User: The target is a glyoxalase/fosfomycin resistance/dioxygenase domain-containing protein from Pseudomonadota: MQVQPYLFFGGRCDEALKFYGNALGARVNFLVRYRDAPPNPERPTPPEMADKVMHANFQIGDSLLMCSDGDCASGRQQAHDGYSLSLAPKTVEDGKRMFDALLADGGAVTMPFEKTFWALGFGMLRDKFGVHWMINVEDPDMKK
The starting binder is an antibody Fv: VH: EVTLKESGPALVKPTQTLTLTCTFSGFSPSDRGLNVGWIRQPPGKALEWLANIYYDGVKKYNPSLKNRLTISKDTSKNQVVLTMTNMDPVDTATYYCARSYLGSYPVWGQGTMVTVSS VL: DIQMTQSPSSLSASVGDRVTITCLASEDILIAVAWYQQKPGKAPKLLIYAADNLQSGVPSRFSGSGSGTDYTLTISSLQPEDFATYYCQQDYGSEITFGGGTKVEIK

In silico complex, binder last:
Amino acid sequence: MQVQPYLFFGGRCDEALKFYGNALGARVNFLVRYRDAPPNPERPTPPEMADKVMHANFQIGDSLLMCSDGDCASGRQQAHDGYSLSLAPKTVEDGKRMFDALLADGGAVTMPFEKTFWALGFGMLRDKFGVHWMINVEDPDMKK
Amino acid sequence: EVTLKESGPALVKPTQTLTLTCTFSGFSPSDRGLNVGWIRQPPGKALEWLANIYYDGVKKYNPSLKNRLTISKDTSKNQVVLTMTNMDPVDTATYYCARSYLGSYPVWGQGTMVTVSS
Amino acid sequence: DIQMTQSPSSLSASVGDRVTITCLASEDILIAVAWYQQKPGKAPKLLIYAADNLQSGVPSRFSGSGSGTDYTLTISSLQPEDFATYYCQQDYGSEITFGGGTKVEIK
Repeated sequence: MQVQPYLFFGGRCDEALKFYGNALGARVNFLVRYRDAPPNPERPTPPEMADKVMHANFQIGDSLLMCSDGDCASGRQQAHDGYSLSLAPKTVEDGKRMFDALLADGGAVTMPFEKTFWALGFGMLRDKFGVHWMINVEDPDMKK
Repeated sequence: EVTLKESGPALVKPTQTLTLTCTFSGFSPSDRGLNVGWIRQPPGKALEWLANIYYDGVKKYNPSLKNRLTISKDTSKNQVVLTMTNMDPVDTATYYCARSYLGSYPVWGQGTMVTVSS
Repeated sequence: DIQMTQSPSSLSASVGDRVTITCLASEDILIAVAWYQQKPGKAPKLLIYAADNLQSGVPSRFSGSGSGTDYTLTISSLQPEDFATYYCQQDYGSEITFGGGTKVEIK
């Protein structure tokens, strides 16, 4: 049994998956659009949703994540408050690269990427979709 | 267990309009979302997509042929109809209908050969 | 529109060989790719959908891989019945396109 994040992108799921592919090496494993999914006769798909992502799976390293466009007919940006996704790259160089890549095109630093007492490099940010990330390069000499 | 079968003329003269019918069967009452595509293949050549019609009435056409193509669906007859205007000898091909599902075509008809000549 | 460049156009291989066929999409298609086998006089048969998902009833020697723009069909140990033409197909964006095909001939 595993816990897997499910992210709602409010119409921007295609953009997000391409962005995470570039930034993090994310691989899309499965993707279905509303037009290709079995219909629900009680809730017909609006035409403007037909090409939106009904469900996708993507992989970052060993972690499987899920996402969709959700109910994006309103055009509202989805909120991702109250949690963060933490990445644990093996090197400070990789950590800095991922941190900077996730900031692209309108991200904001929450905590600058720097050495701390528990990590060779740690930083926090909110990306262009409003998703909160932590980059944590663990110090192998740190006792837990 | 869905099956599809193409029907239409085997021979068409240049400039005429081709009408092809895809008749489908083996659906249960719960199989309400049938998406259908048309694909052709000239003898010895590659597959060429023509058009799709989706369960919600959305249609997609090959942009190089869109002025010549019309796809429609008659749910009362379990049929999808493709018309192609102004036929030319280069349109000689085997024409397939196929179920579209999850961005692919898992079920194909046997195909119908259409020859366009004087 | 999205172009699919399939290579090679033909190849010859022996039974037991590992065969690799590639398709390059003109833009990122987010794994919206399928692979088909077609034997002479027959309709195409779906092998792989969504880049790496094996269709039911297809032998496990067939596999798909790739992401972004680069996609590959692999036959791990070629069998005599695998003599056929293979096509990739994308369903991203506003149109559907097929690759030009790869004819696999057994030596």
Where does it sit on the target?

Reply: The light chain covers a target helix carrying D14, L17 and K18, and the strand around V28 to L31. The heavy chain meets the target loop from Y34 to P39, where R35 also forms a salt bridge with light-chain D91. Numbering is sequential along each chain, with no antibody scheme. All structures and binding changes here are computed, not measured.

User: How does a mutant with heavy-chain R32Y and light-chain I31H fare?

Reply: Predicted affinity is lower than for the start, which remains the working design. Heavy-chain R32 in CDR-H1 only grazes target P39, while light-chain I31 in CDR-L1 rests against target V28, N29 and F30. The mutant has no reliable placement, so its contacts are unknown, and the loss cannot be assigned to either mutation.

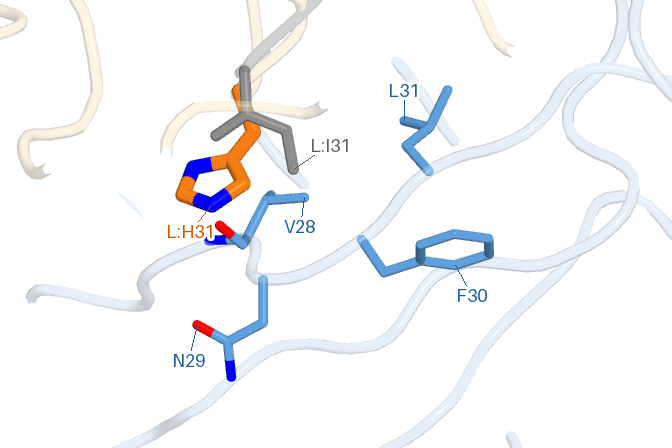
Light-chain I31H beside target V28 to L31, with the old side chain gray, the new one orange and target residues blue. Only one of the repeated predictions is pictured each time, with dashes for its possible hydrogen bonds; the text goes by what most predictions agree on, which may be fewer bonds.

User: What about light-chain I31W alone?

Reply: The modelled interaction gets weaker. Isoleucine lies against the target strand, and the much larger indole may not fit there. That is an inference, since the mutant's binding geometry is uncertain.

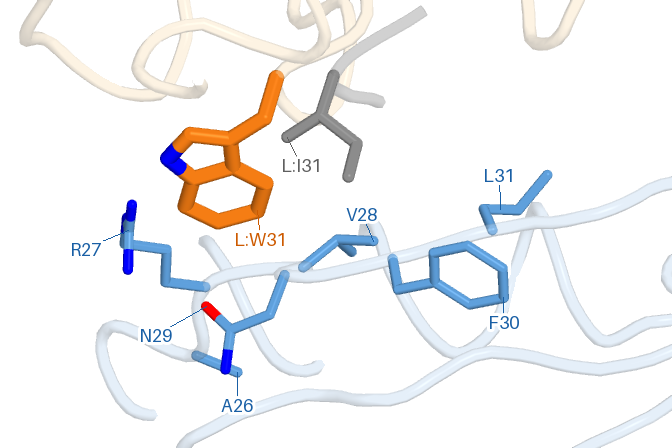
Light-chain I31W with target residues A26 to L31.

User: And light-chain L30V, next door in CDR-L1?

Reply: This lowers predicted affinity. Leucine spans helix and strand, touching target D14, L17, K18 and L31. Valine is also hydrophobic but a carbon shorter, so it may fall short of that surface, though there is no dependable pose to confirm it.

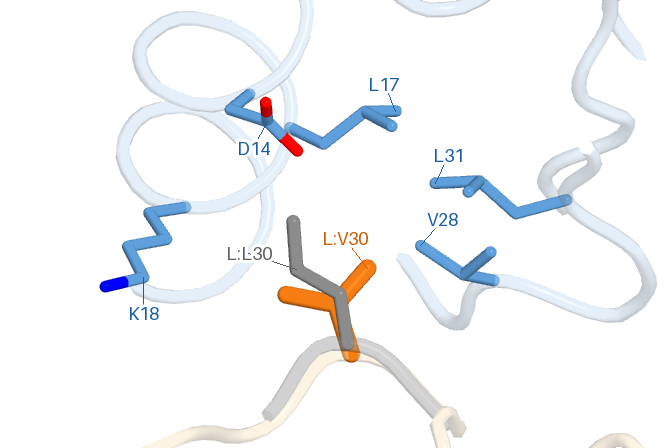
Light-chain L30V among target D14, L17, K18, V28 and L31.

User: What does heavy-chain N35E do in CDR-H1?

Reply: It weakens the modelled interaction. The asparagine hydrogen-bonds to the backbone of target R35. Glutamate's contacts are unresolved, but it is longer, lacks the amide's donor group and could bring a negative charge near target D36.

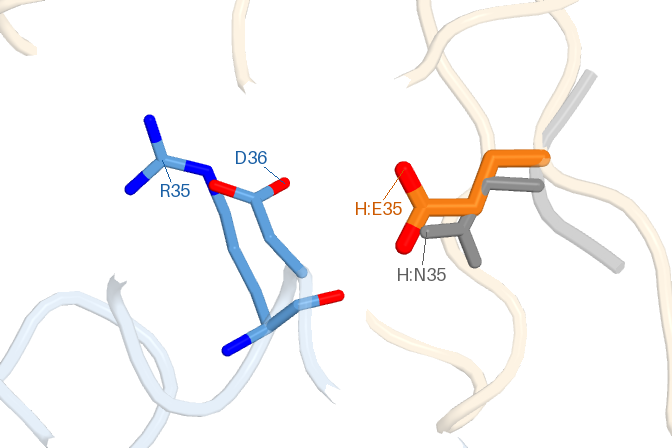
Heavy-chain N35E next to target R35 and D36.

User: How does light-chain I31V compare?

Reply: Predicted affinity is lower, and the complex is not placed with confidence. Valine keeps isoleucine's branching but loses a methyl group, perhaps loosening contact with target V28 to F30. With tryptophan also unfavorable, this spot seems sensitive to size in both directions.

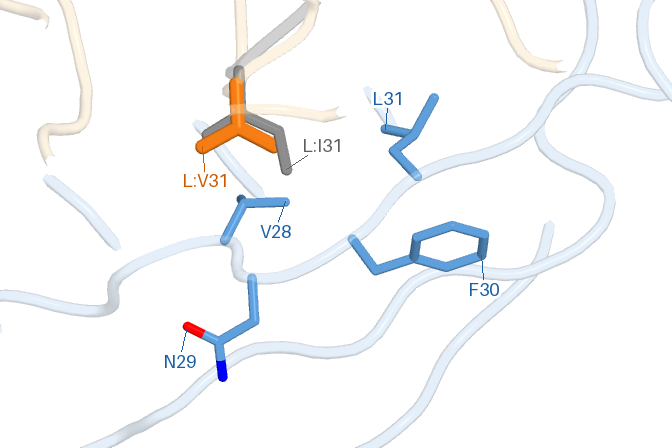
Light-chain I31V alongside target V28, N29, F30 and L31.

User: What happens with light-chain D28Y?

Reply: The modelled interaction is weaker. This CDR-L1 aspartate lies against target K18, where a negative charge plausibly suits the lysine. Tyrosine removes that charge and adds bulk, though where its ring would settle is unclear.

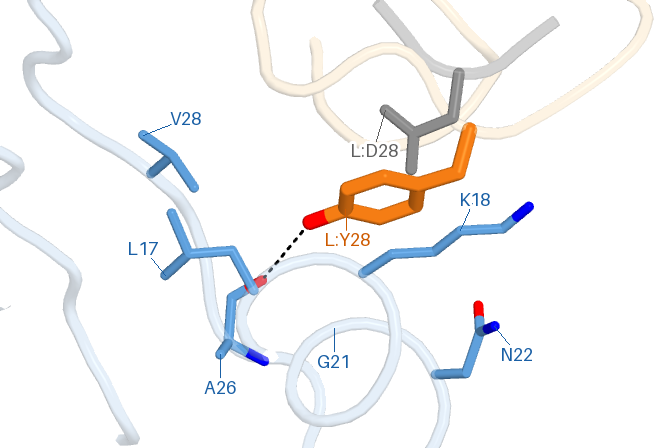
Light-chain D28Y with target L17, K18, G21, N22, A26 and V28.

User: And light-chain L30Y?

Reply: Predicted affinity comes out lower. Leucine's contacts between the target helix and strand give way to an uncertain arrangement. A long, flat ring with a hydroxyl may be the wrong shape for that space.

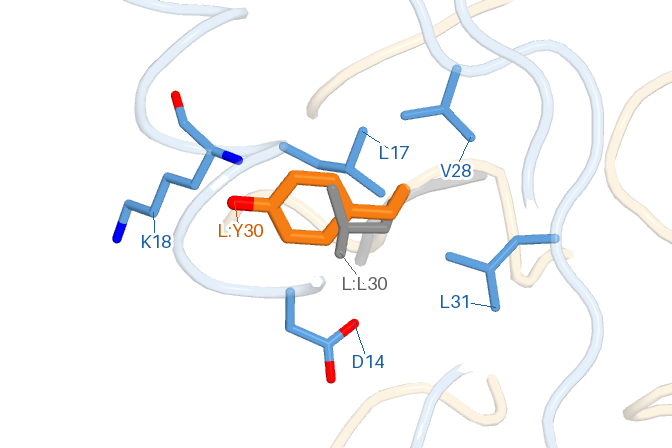
Light-chain L30Y near target D14, L17, K18, V28 and L31.

User: What about light-chain Y92W in CDR-L3?

Reply: The modelled interaction gets weaker. Tyrosine both leans on target K18 and hydrogen-bonds to it. Tryptophan stays aromatic but has no hydroxyl to accept a bond from lysine, a possible cause that the unsettled pose cannot confirm.

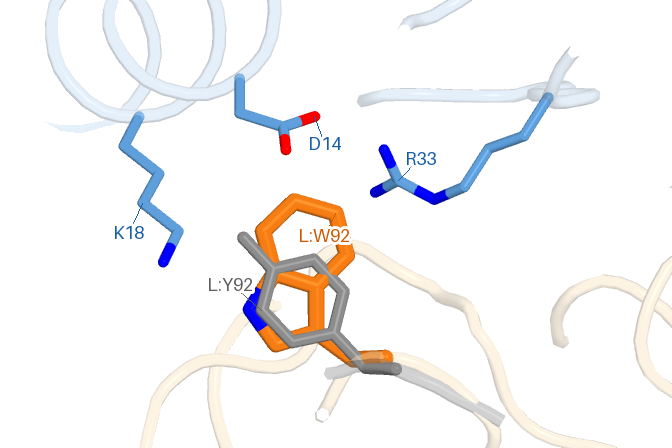
Light-chain Y92W, laid onto the earlier design's pose, with target D14, K18 and R33.

User: How does light-chain L30E do?

Reply: It gives lower predicted affinity and no trustworthy geometry. In leucine's place, a carboxylate would sit near hydrophobic L17 and acidic D14 of the target, probably costing more than any attraction to K18 repays.

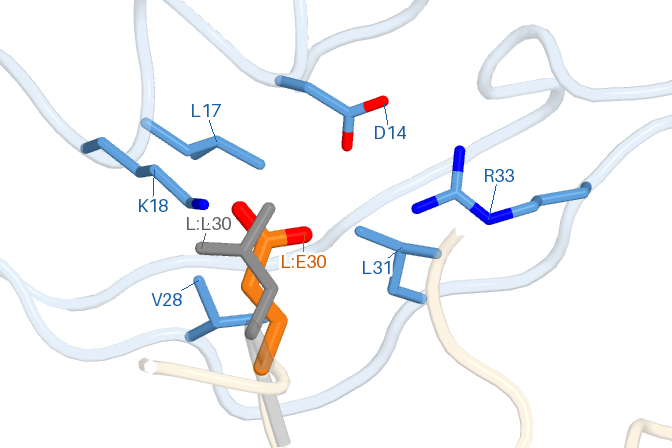
Light-chain L30E amid target D14, L17, K18, V28, L31 and R33.

User: And heavy-chain N35W together with heavy-chain K60E?

Reply: The pair weakens the modelled interaction, so the start is still the working design. Heavy-chain K60 in CDR-H2 sits near the like charge of target R35, so glutamate could ease a repulsion, while tryptophan replaces the amide that bonds to that arginine's backbone. Neither new side chain can be located reliably, and their effects cannot be separated.

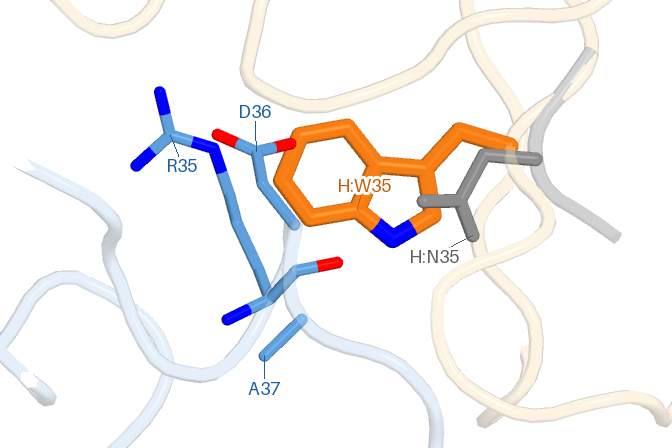
Heavy-chain N35W, superimposed on the earlier design's pose, with target R35, D36 and A37.

User: What does heavy-chain G33N do in CDR-H1?

Reply: Predicted affinity is higher, and this mutant becomes the working design. Glycine hardly reaches target P39, whereas asparagine supplies a side chain that rests on the proline ring. Heavy-chain Y55 loses its hydrogen bond to the backbone of target Y34, but the added packing appears to outweigh that.

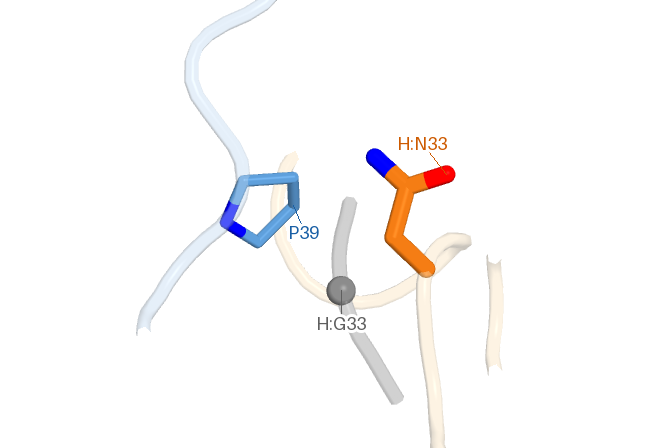
Heavy-chain G33N beside target P39.

User: On that background, what about light-chain L30D?

Reply: The modelled interaction gets much weaker, with no convincing placement. Aspartate is branched like leucine but shorter and charged. It would probably forfeit the hydrophobic contact with target L17 and L31 and could repel target D14.

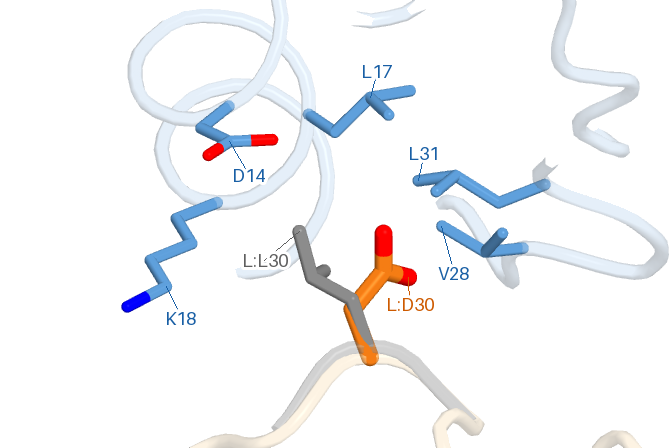
Light-chain L30D, laid onto the earlier design's pose, with target D14, L17, K18 and L31.

User: And light-chain L30S?

Reply: Predicted affinity is far lower. Serine's contacts cannot be read with confidence, but it is neutral, so unwanted charge cannot explain every loss here. The valine, tyrosine, glutamate, aspartate and serine mutants together suggest a need for both leucine's shape and its nonpolar surface.

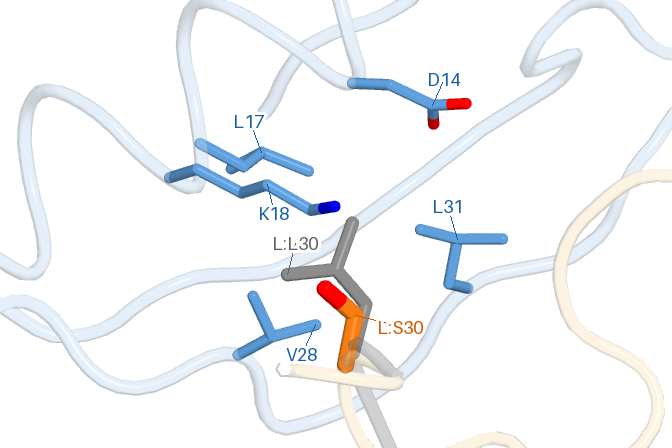
Light-chain L30S, overlaid on the earlier design's pose, with target D14, L17, K18 and L31.

User: How does heavy-chain D56T with light-chain E95S fare?

Reply: The modelled interaction gets much stronger, and both mutations join the working design. In CDR-H2, the aspartate only brushes target T45, while threonine sits against T45 and A50, a surface that plausibly prefers a neutral, methyl-bearing side chain. Heavy-chain Y55 regains its bond to the backbone of target Y34 and gains packing against R35, and heavy-chain Y101 meets target D36.

Light-chain position 95 in CDR-L3 makes no lasting target contact with either residue. The contacts therefore point toward D56T, but no mutant isolates it, and both mutations remove a negative charge.

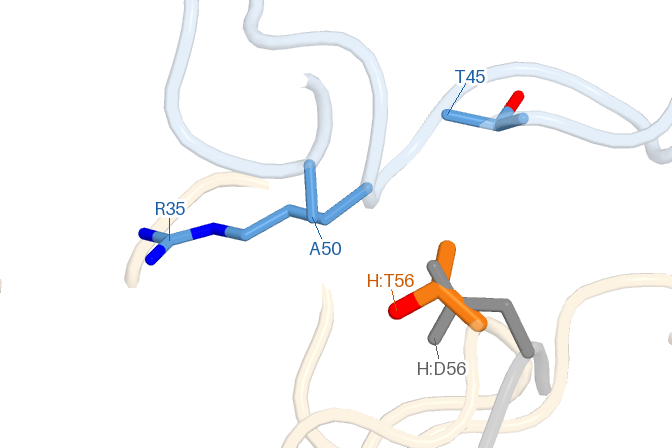
Heavy-chain D56T with target R35, T45 and A50.

User: What about heavy-chain Y55S and T56N together?

Reply: Predicted affinity is lower, so neither is kept. Heavy-chain Y55 bonds to the backbone of target Y34 and A37 and lies against R35 and P39; serine retains only the P39 contact. Asparagine trades threonine's packing for hydrogen bonds to the backbone of target Y34, R35 and A37.

Other contacts shift too. Heavy-chain V58 moves from target P47 to A50, light-chain D91 adds a bond from its backbone to target R35, and light-chain Y92 touches target R33. Meanwhile heavy-chain N33 loses target P39, and heavy-chain N35 loses its bond to target R35. The new contacts apparently do not repay those lost, though neither mutation can be blamed alone.

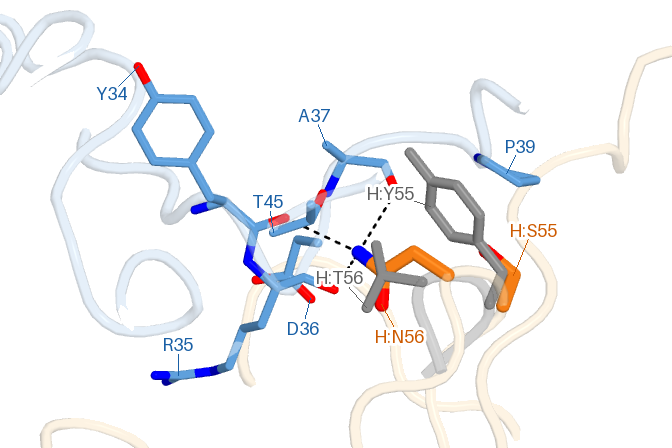
Heavy-chain Y55S and T56N, with the old binder laid onto the new pose, near target Y34 to A37, P39 and T45.

User: And heavy-chain V58T in CDR-H2?

Reply: The modelled interaction gets stronger, and the mutation is carried forward. Valine simply touches target P47. Threonine, of similar size, hydrogen-bonds to the backbone of P47 and rests against target A50. Its hydroxyl likely explains the gain, which comes despite heavy-chain L102 losing contact with target V32.

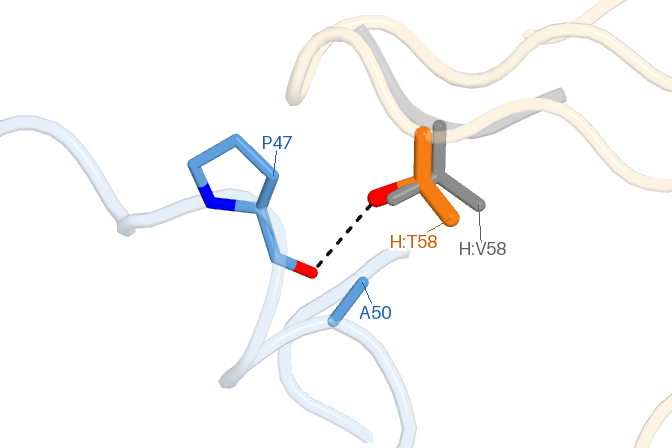
Heavy-chain V58T next to target P47 and A50.

User: Which design ranks best overall?

Reply: The one combining heavy-chain G33N, D56T and V58T with light-chain E95S. Its predicted affinity is far higher than the start's, and its interface is modelled with confidence.
Its sequence is: VH: EVTLKESGPALVKPTQTLTLTCTFSGFSPSDRNLNVGWIRQPPGKALEWLANIYYTGTKKYNPSLKNRLTISKDTSKNQVVLTMTNMDPVDTATYYCARSYLGSYPVWGQGTMVTVSS VL: DIQMTQSPSSLSASVGDRVTITCLASEDILIAVAWYQQKPGKAPKLLIYAADNLQSGVPSRFSGSGSGTDYTLTISSLQPEDFATYYCQQDYGSSITFGGGTKVEIK

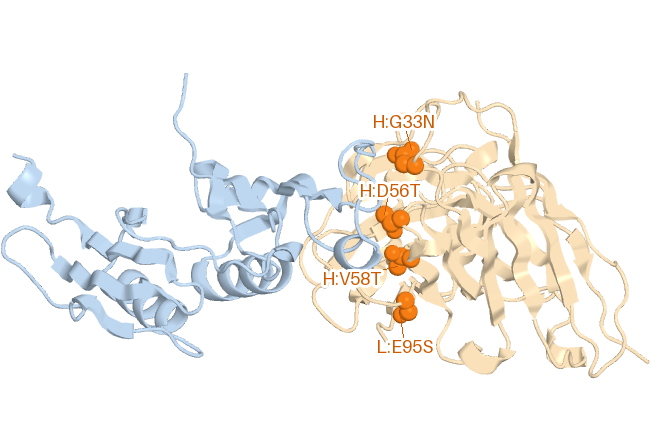
The whole final complex, with the target pale blue, the binder pale orange and side chains that differ from the start as orange spheres.

User: What does this target want from a binder?

Reply: At the target's D14 to K18 helix and the neighboring strand, the predictions favor closely fitted aliphatic side chains, light-chain L30 and I31. Around target K18 they favor acidic and hydrogen-bonding partners: in the final model, light-chain E27 forms a salt bridge to it, while light-chain D28 and Y92 add packing and hydrogen bonds.

Along the target's Y34 to P39 loop, they favor an amide at heavy-chain 35 and tyrosine at heavy-chain 55 to engage the backbone, with heavy-chain N33 against the proline. Light-chain D91 and heavy-chain Y54 hold target R35, and heavy-chain Y101 and L102 cover D36, though no mutant tests these. Near target T45, P47 and A50, small neutral side chains that can pack or hydrogen-bond are preferred, as with threonine at heavy-chain 56 and 58.

The predictions argue against shrinking or enlarging light-chain L30 or I31, putting tyrosine at light-chain 28 or tryptophan at light-chain 92, and making heavy-chain 35 acidic. Above all, they disfavor a small polar or acidic residue at light-chain 30.